The site on this YlxR domain-containing protein from Entomoplasmatales posed a mixed chemical problem. Basic side chains, which are costly to strip of water, lay among polar amides, a few acids and some exposed hydrophobic groups, and an antibody Fv had to accommodate them together. All structures and binding outcomes here were computed predictions, not measurements.

Target: MENKHVVLRKDVSSNKMFPKLELIRIVKDKEGHIFIDQTRKANGRGVYIRPTLEALEKVKKTRALDRGLKTKVDEGIFDLLLEEIKNNWD

Starting Fv: VH: EVQLVESGGGLVQPGGSLRLSCATSGYTFTVDKAHWMRQAPGKGLEWVAGIRYFTGHTSYADSVKGRFTISVDKSKNTLYLQMNSLRAEDTAVYYCAREDYKVTDDNDELNIVWGQGTLVTVSS VL: DIQMTQSPSSLSASVGDRVTITCRASQDIQGVLNWYQQKPGKAPKLLIYYADDLASGVPSRFSGSGSGTDYTLTISSLQPEDFATYYCQQSLRKRSTFGAGTKVEIK

Backbone model:
């Protein structure tokens, strides 16, 4: 069995490192649009969050997405995250 | 290089049970999800069930929910589908599929590997 | 569930023709769409993932495009071995769905 390199990213809710596949990517593109990057290939500034309700509530309270994306994020992204977690991650 | 082989299909009466197995061999990258799909004779493809490896969370098509159970044995590298309370409309070739990612800092290369299929016939 | 409407249901074309198959989703699937080729008696084979990424080992005559709800598979110059049924699949949701398929017949 070959050695596998696991690509890690920081979960902005906890500041802990997790495998990239276990995280949701949120991106701000160069036009300033903020969205959930379903293919993980969108160009722009990206942050990662664990796909849990606990992580969502923490970033709402701490404003970690604003800091990670270096912009004020509007509340609509949290509704999209909730839907993503419920529909695709549980 | 990755190969999937289904087994456990056969003829069964309505109300019966079968357990399908899907053995994985060869080199793999990082599995995210695995699935069972089916194809009734002369018909199109239908998604049946899925499992996300990292969380163990499962999902099912409405037509099979409560009757079928997807599971994985990571030590045997094997995916299962337990099928209970079988009906004539469950007659199909059943395929397993595995979503393998080569993950890099810049890009994720997806490969979706299917087995050759195993026939399940539900008939009186 | 997200419904996938695939067109046409069948087509006939000559070797060398450009073939276009379309797939429409009932809601935005954000480019999370696969294309498969299936030959009689065989398992499906992945051609395209994420709407426009060519899978390993797939000839460059195959390409994908689209966004939102509308997606297209193109075969730039049809070959005799391309006789098959083609399916789209959305994987945006964990409850994935397939189009009904397009049968491509070579004249």
């Amino acid at each position: 069995m070959e050695n596998k390199h696991v690509v890690l990213r920081k979960d902005v809710s906890s500041n802990k490192m997790f495998p990239k596949l276990e995280l949701i990517r949120i991106v701000k593109d160069k036009e300033g649009h903020i969205f959930i990057d379903q293919t993980r290939k969108a160009n722009g500034r990206g942050v990662y969050i664990r796909p849990t309700l606990e992580a969502l509530e923490k970033v709402k309270k701490t404003r970690a997405l604003d800091r990670g994306l270096k912009t004020k994020v509007d509340e609509g992204i949290f509704d999209l995250l909730l839907e993503e977690i419920k529909n695709n991650w549980d | 290089e990755v190969q999937l082989v289904e087994s456990g299909g056969g003829l069964v009466q309505p109300g019966g049970s079968l357990r399908l197995s899907c053995a994985t061999s060869g080199y793999t990258f990082t599995v995210d999800k695995a699935h069972w799909m089916r194809q009734a004779p002369g018909k199109g493809l239908e998604w049946v069930a899925g499992i996300r490896y990292f969380t163990g969370h499962t999902s099912y098509a409405d037509s099979v929910k409560g009757r079928f159970t997807i599971s994985v044995d990571k030590s045997k590298n094997t995916l299962y589908l337990q099928m209970n309370s079988l009906r004539a409309e469950d007659t199909a070739v059943y395929y397993c599929a595995r979503e393998d990612y080569k993950v890099t800092d810049d890009n994720d290369e997806l490969n979706i590997v299917w087995g050759q299929g195993t026939l399940v016939t539900v008939s009186s | 569930d997200i419904q996938m409407t695939q067109s046409p249901s069948s087509l006939s074309a000559s070797v060398g023709d450009r073939v276009t198959i379309t797939c429409r989703a009932s809601q935005d699937i954000q480019g999370v769409l696969n294309w498969y080729q299936q030959k009689p008696g065989k398992a499906p084979k992945l051609l395209i993932y994420y709407a426009d990424d060519l899978a390993s080992g797939v000839p460059s005559r195959f390409s994908g495009s689209g966004s939102g709800t509308d997606y297209t598979l193109t075969i730039s110059s049809l070959q005799p071995e391309d006789f098959a049924t083609y399916y789209c699949q959305q994987s945006l949701r964990k409850r994935s769905t397939f189009g009904a398929g397009t049968k491509v017949e070579i004249k």

Binder residues are marked HC (heavy chain) or LC (light chain), and unmarked residues belong to the target. Numbering is sequential along each chain.

Initially, the HC loops surrounded L21 and reached R9, K20, R40 and W89, while the LC met Q38, T39, K41 and the C-terminal stretch. Each trial mutated the incumbent, the best design up to that point, and only improvements were carried forward.

## Trial 1

Adding HC R52P and LC D53G/R93K was predicted to make binding much weaker. HC R52 had hydrogen-bonded to the N88 backbone and rested against W89; proline did neither. LC G53 gave up a salt bridge to K41, while LC K93 stayed peripheral. HC H57 and LC K94 also lost hydrogen bonds, suggesting a wider loosening around the target's C-terminus.

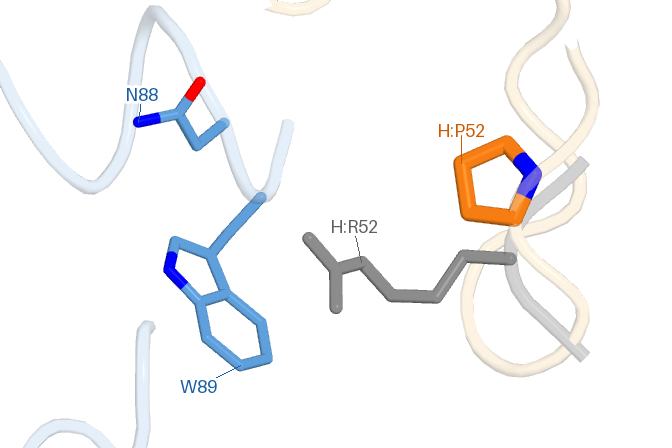
HC R52P beside N88 and W89, with the old side chain gray, the new one orange and target residues blue. Throughout, dashed lines are the polar contacts of just the one model drawn; the text follows the consensus of the predictions, so the two can differ.

## Trial 2

For LC Y50W, the predicted outcome was essentially unchanged affinity. Both rings at this CDR-L2 position lay against T39 and K41, so the larger indole apparently added little. A new backbone hydrogen bond from HC D106 to K20 brought no evident benefit.

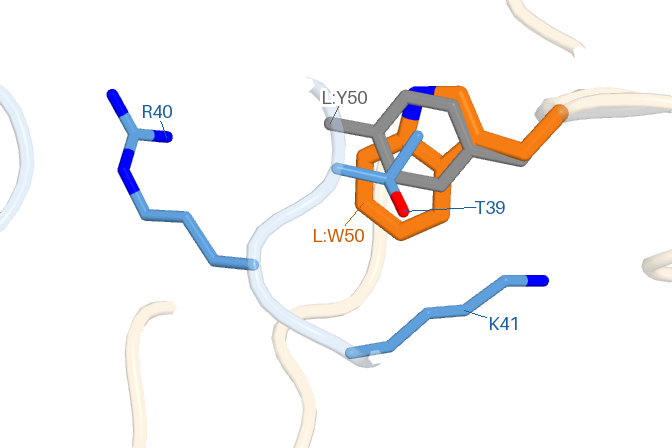
LC Y50W with T39, R40 and K41.

## Trial 3

The modelled effect of HC F54I/D108N with LC D52E on binding was negative. HC I54 kept contact with E22 but left L21. HC N108 replaced salt bridges to K20 and R40 with hydrogen bonds to K20 and the T39 backbone, and LC E52 lost the bridge to K41. Poorer charge pairing or poorer packing could have been responsible.

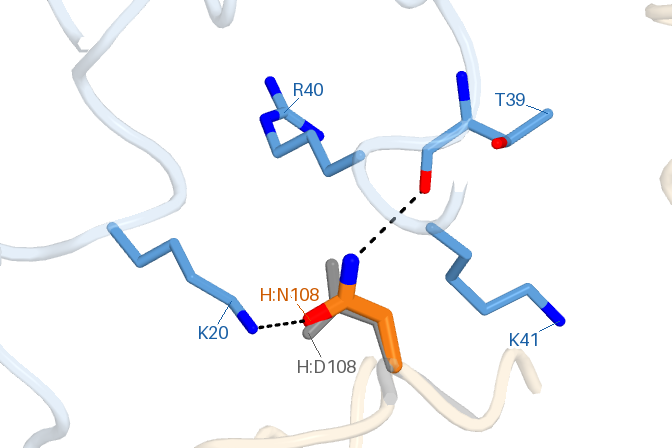
HC D108N with K20, T39, R40 and K41.

## Trial 4

Per the model, binding after HC N107E and LC Q30S/Y50H moved neither up nor down appreciably. HC position 107 made no lasting contact in either form, and LC S30 still touched Q38. LC H50 stayed on T39 and exchanged packing against K41 for a backbone hydrogen bond to it.

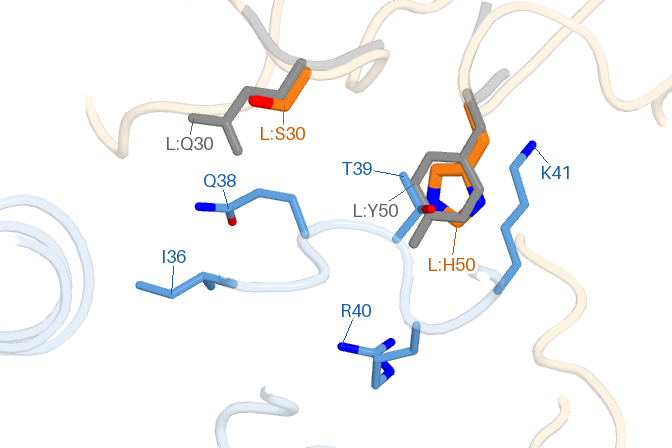
LC Q30S/Y50H with I36 and Q38 through K41.

## Trial 5

In the variant with HC F54Y and LC G31L/Y50F, predicted binding was about as strong as the incumbent's. HC Y54 left L21, kept E22, reached P51 and W89, and hydrogen-bonded to R50. LC L31 settled against T39, but LC F50 and LC D52 let go of K41. Gains and losses may have cancelled.

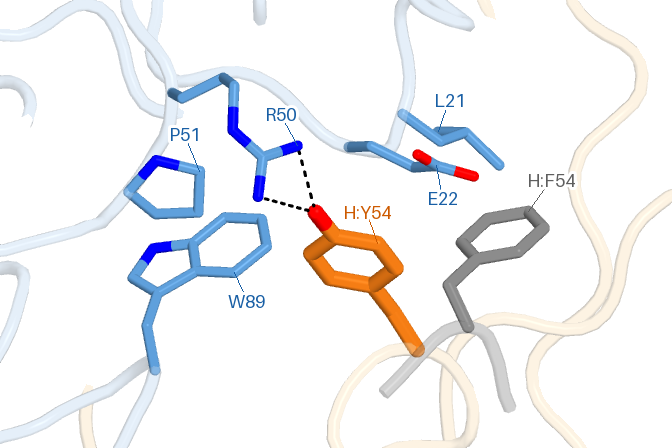
HC F54Y with L21, E22, R50, P51 and W89.

## Trial 6

Introducing HC D108S alone was expected to weaken binding. This CDR-H3 aspartate had paired with both K20 and R40, which the short, neutral serine only grazed. HC H57 also lost its hydrogen bond to the W89 backbone. Together with trial 3, this suggested that the two basic residues favored a negative charge over a merely polar group.

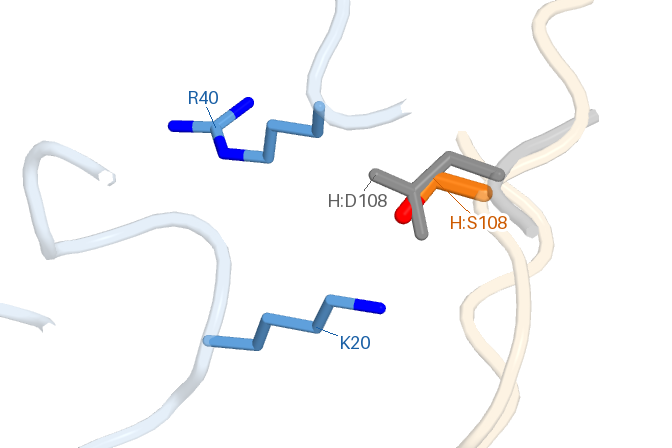
HC D108S with K20 and R40.

## Trial 7

For HC T28I/Y101W with LC R93P, the prediction was a gain of affinity. HC I28 reached M1, where threonine had made no lasting contact. HC W101 kept L21 and added a backbone hydrogen bond to K4. LC P93 sat against N88 and W89, whereas arginine had only brushed N87 and N88.

CDR-H1 also picked up K4, V6 and P19, although HC T30 left L21, HC H57 left D90, and HC R52 lost its bond to N88. Broader coverage of the target's N-terminal region may have helped, but no single mutation could be credited. All three entered the new incumbent.

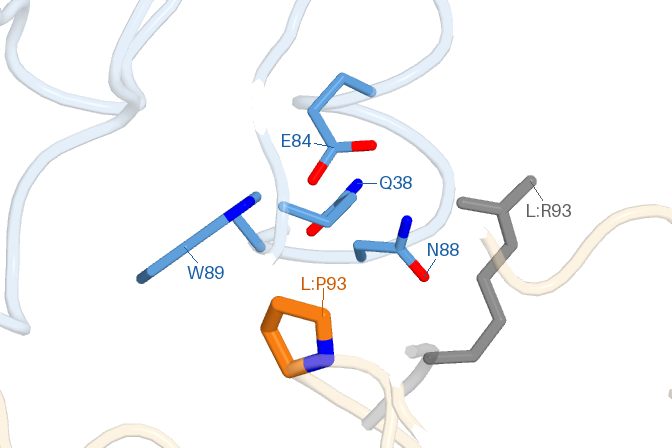
LC R93P with Q38, E84, N88 and W89, the old binder superposed on the new pose.

## Trial 8

The computed effect of LC V32Y on binding was strongly negative. The CDR-L1 valine had skimmed Q38 and T39, whereas tyrosine hydrogen-bonded to Q38, E84 and N88. However, LC Q30 lost Q38, and LC Y50 and LC D52 lost K41. The bulky ring probably made its bonds at its neighbors' expense.

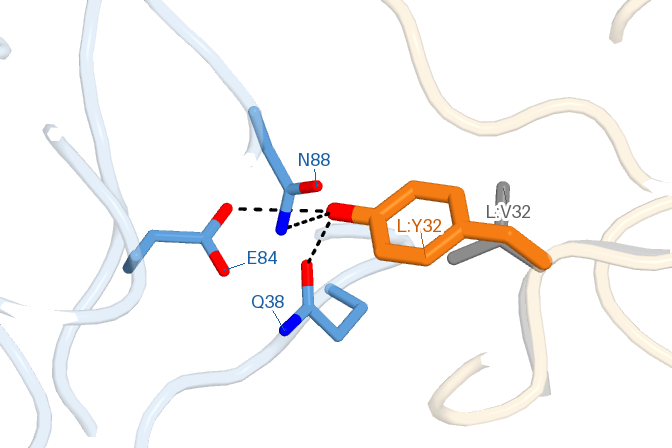
LC V32Y with Q38, E84 and N88, the old binder superposed on the new pose.

## Trial 9

Modelled binding moved downward after HC I28P/D32N/D105I. HC P28 left M1, and HC N32 traded a K4 salt bridge for contact with L21. HC I105 lost both the salt bridge and the backbone hydrogen bond to R9, and nearby CDR-H3 backbone bonds to K4 and K20 disappeared. Removing the acid that paired with R9 plausibly contributed.

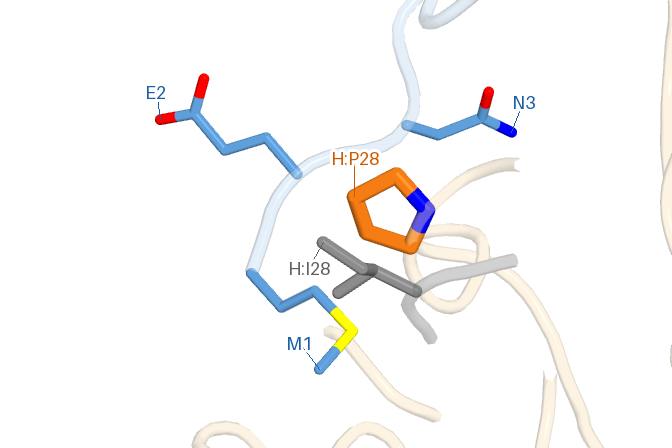
HC I28P with M1, E2 and N3.

## Trial 10

With HC D32N/D100G and LC Y50N, the predicted bond with the target was far weaker than the incumbent's. Both aspartates had formed salt bridges with K4; these vanished, as did the HC W101 bond to K4 and the HC V31 contacts. LC N50 behaved much like the earlier histidine. Suspicion therefore fell on the release of K4, or on glycine loosening CDR-H3.

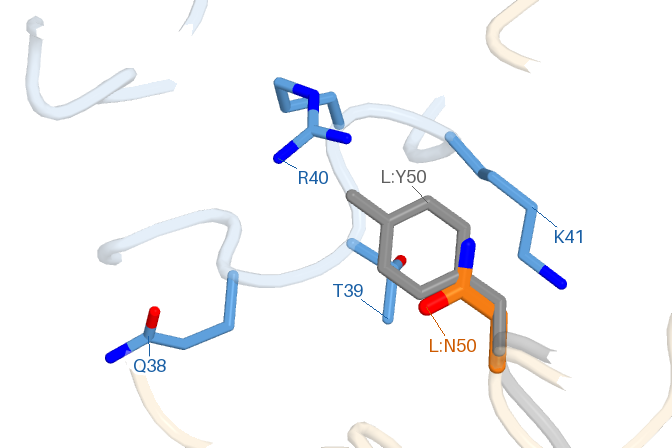
LC Y50N with Q38, T39, R40 and K41.

## Trial 11

Adding HC H57Y was predicted to make binding weaker. The CDR-H2 histidine had hydrogen-bonded to the W89 backbone, while tyrosine simply lay against N88, W89 and D90. CDR-H1 also lost M1, V6 and P19. The extra ring contact apparently did not repay these losses.

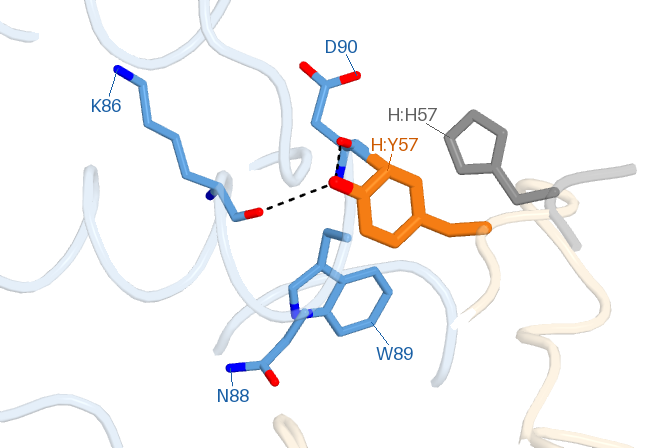
HC H57Y with K86, N88, W89 and D90.

## Trial 12

For HC R52A with LC Y50L/P93Y, predicted affinity was little changed. Alanine gave up the arginine's contacts with L21, E22 and W89. LC L50 retained T39 and K41, and LC Y93 touched N87 and N88 instead of N88 and W89. CDR-H1 lost N-terminal contacts, but other HC residues moved onto L21 and W89, perhaps compensating. Losing HC R52 was thus tolerable here, so trial 1 may have reflected the proline or its companion mutations.

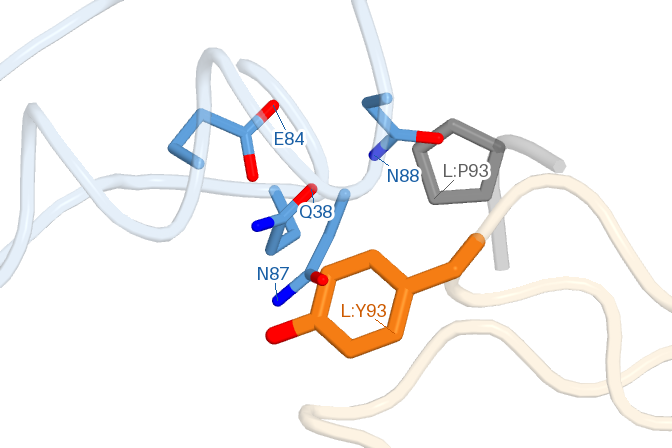
LC P93Y with Q38, E84, N87 and N88, the old binder superposed on the new pose.

## Trial 13

The modelled effect of HC D32Y on binding was roughly neutral. Tyrosine exchanged the K4 salt bridge for packing against L21, and its CDR-H1 neighbors lost K4, V6 and P19. This acid therefore looked replaceable, which pointed tentatively to the other mutations in trials 9 and 10.

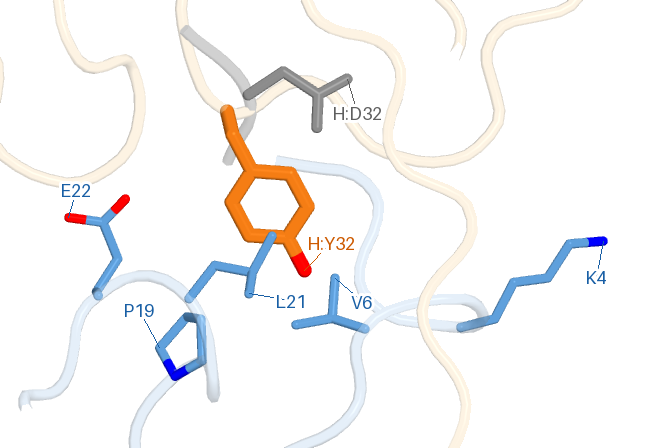
HC D32Y with K4, V6, P19, L21 and E22.

## Trial 14

Per the model, binding after HC F54L moved sharply downward. The CDR-H2 phenylalanine had covered F18, P19 and E22, whereas leucine touched E22 and W89. CDR-H1 lost K4, V6 and P19 as CDR-H2 gained contacts near N88. Since tyrosine had been tolerated and isoleucine had appeared in a losing variant, a flat ring seemed to matter more than hydrophobicity alone.

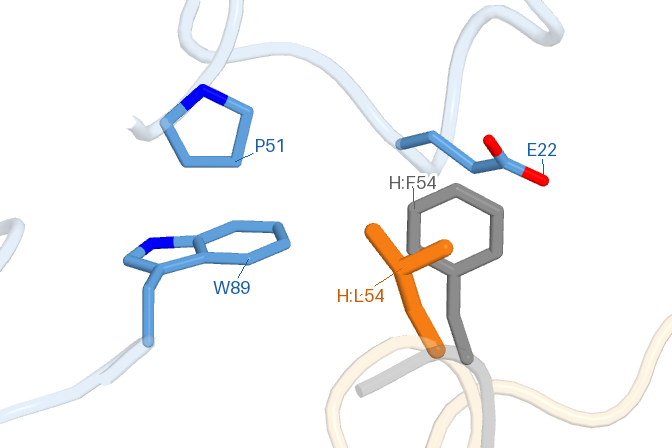
HC F54L with E22, P51 and W89, the old binder superposed on the new pose.

## Trial 15

In the variant with HC Y27M/D100P and LC L92P, computed binding was far weaker than the incumbent's. Both HC positions lost K4, as did HC D32 and HC W101, and LC P92 left Q38. New hydrogen bonds from LC Q30 to the target backbone evidently did not compensate. The prolines may also have distorted both CDR3 loops.

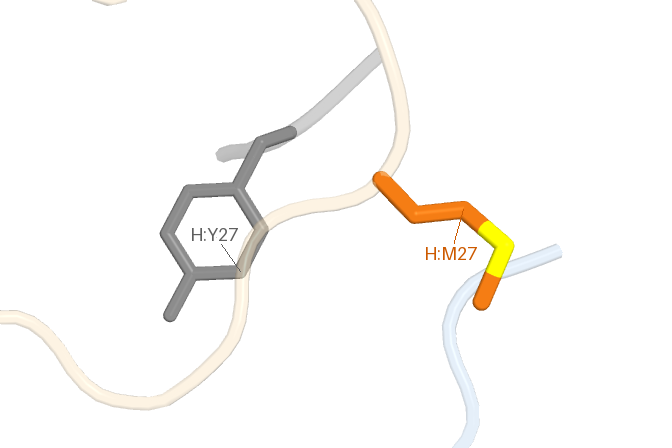
HC Y27M, the old binder superposed on the new pose, with no target residue near enough to draw.

## Trial 16

Adding LC P93H was predicted to make binding tighter. Histidine at this CDR-L3 position rested against N87 rather than N88 and W89, and the pose shifted. HC R52 now hydrogen-bonded to both backbone and side chain of N88, and HC T30 returned to L21, while contacts with M1, V6 and P19 were lost. The benefit may have come from this reseating as much as from the imidazole's own contact. The variant became the incumbent.

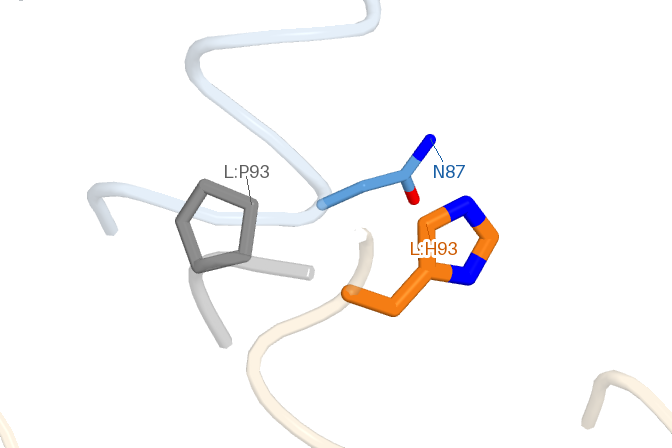
LC P93H with N87, the old binder superposed on the new pose.

## Trial 17

For HC I28V, the prediction was no real change in affinity. In the shifted pose, neither side chain held a lasting target contact, so removing one carbon presumably mattered little.

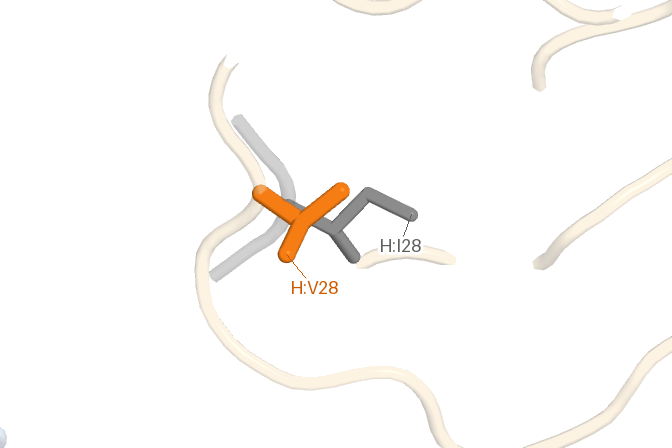
HC I28V, with no target residue near enough to draw.

## Trial 18

The predicted effect of HC R52W/T104I/D108R on binding was strongly negative. The original residues had engaged N88, W89, K20 and R40, but the variant could not be placed reliably, so its contacts offered no explanation. Repulsion of HC R108 by K20 and R40 was one plausible cause.

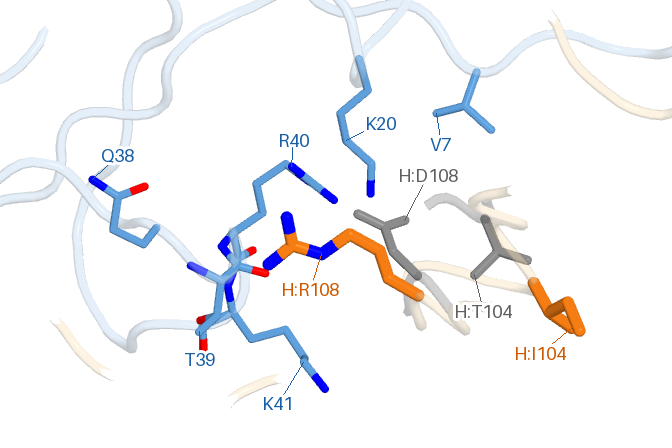
HC T104I/D108R overlaid on the earlier design's pose, with V7, K20 and Q38 through K41.

## The resulting design

The best design carried HC T28I/Y101W and LC R93H, and was predicted to bind far better than the start, with a confidently modelled interface.

Final Fv: VH: EVQLVESGGGLVQPGGSLRLSCATSGYIFTVDKAHWMRQAPGKGLEWVAGIRYFTGHTSYADSVKGRFTISVDKSKNTLYLQMNSLRAEDTAVYYCAREDWKVTDDNDELNIVWGQGTLVTVSS VL: DIQMTQSPSSLSASVGDRVTITCRASQDIQGVLNWYQQKPGKAPKLLIYYADDLASGVPSRFSGSGSGTDYTLTISSLQPEDFATYYCQQSLHKRSTFGAGTKVEIK

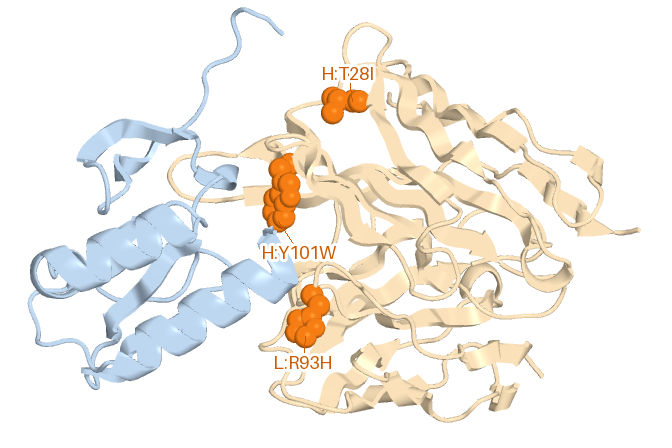
The whole final complex, with the target pale blue, the binder pale orange and side chains that differ from the start as orange spheres.

The predictions favored an acidic CDR-H3 facing the target's basic residues. The evidence was clearest for HC D108 at K20 and R40; support for HC D105 at R9, and for keeping HC D100, came only from combined mutations. Around L21 and E22, they favored an aromatic ring at HC 54, with HC W101 and HC V103 adding hydrophobic contact to L21. At the target's C-terminus, they favored histidine at HC 57 and LC 93, alongside hydrogen bonds from HC R52 and LC K94.

LC 50 accepted varied side chains, and HC 32 accepted tyrosine. The changes to avoid were neutralizing or reversing the CDR-H3 acids, an aliphatic residue at HC 54, tyrosine in place of the compact LC V32 or hydrogen-bonding HC H57, and, less certainly, proline at HC 52, HC 100 or LC 92.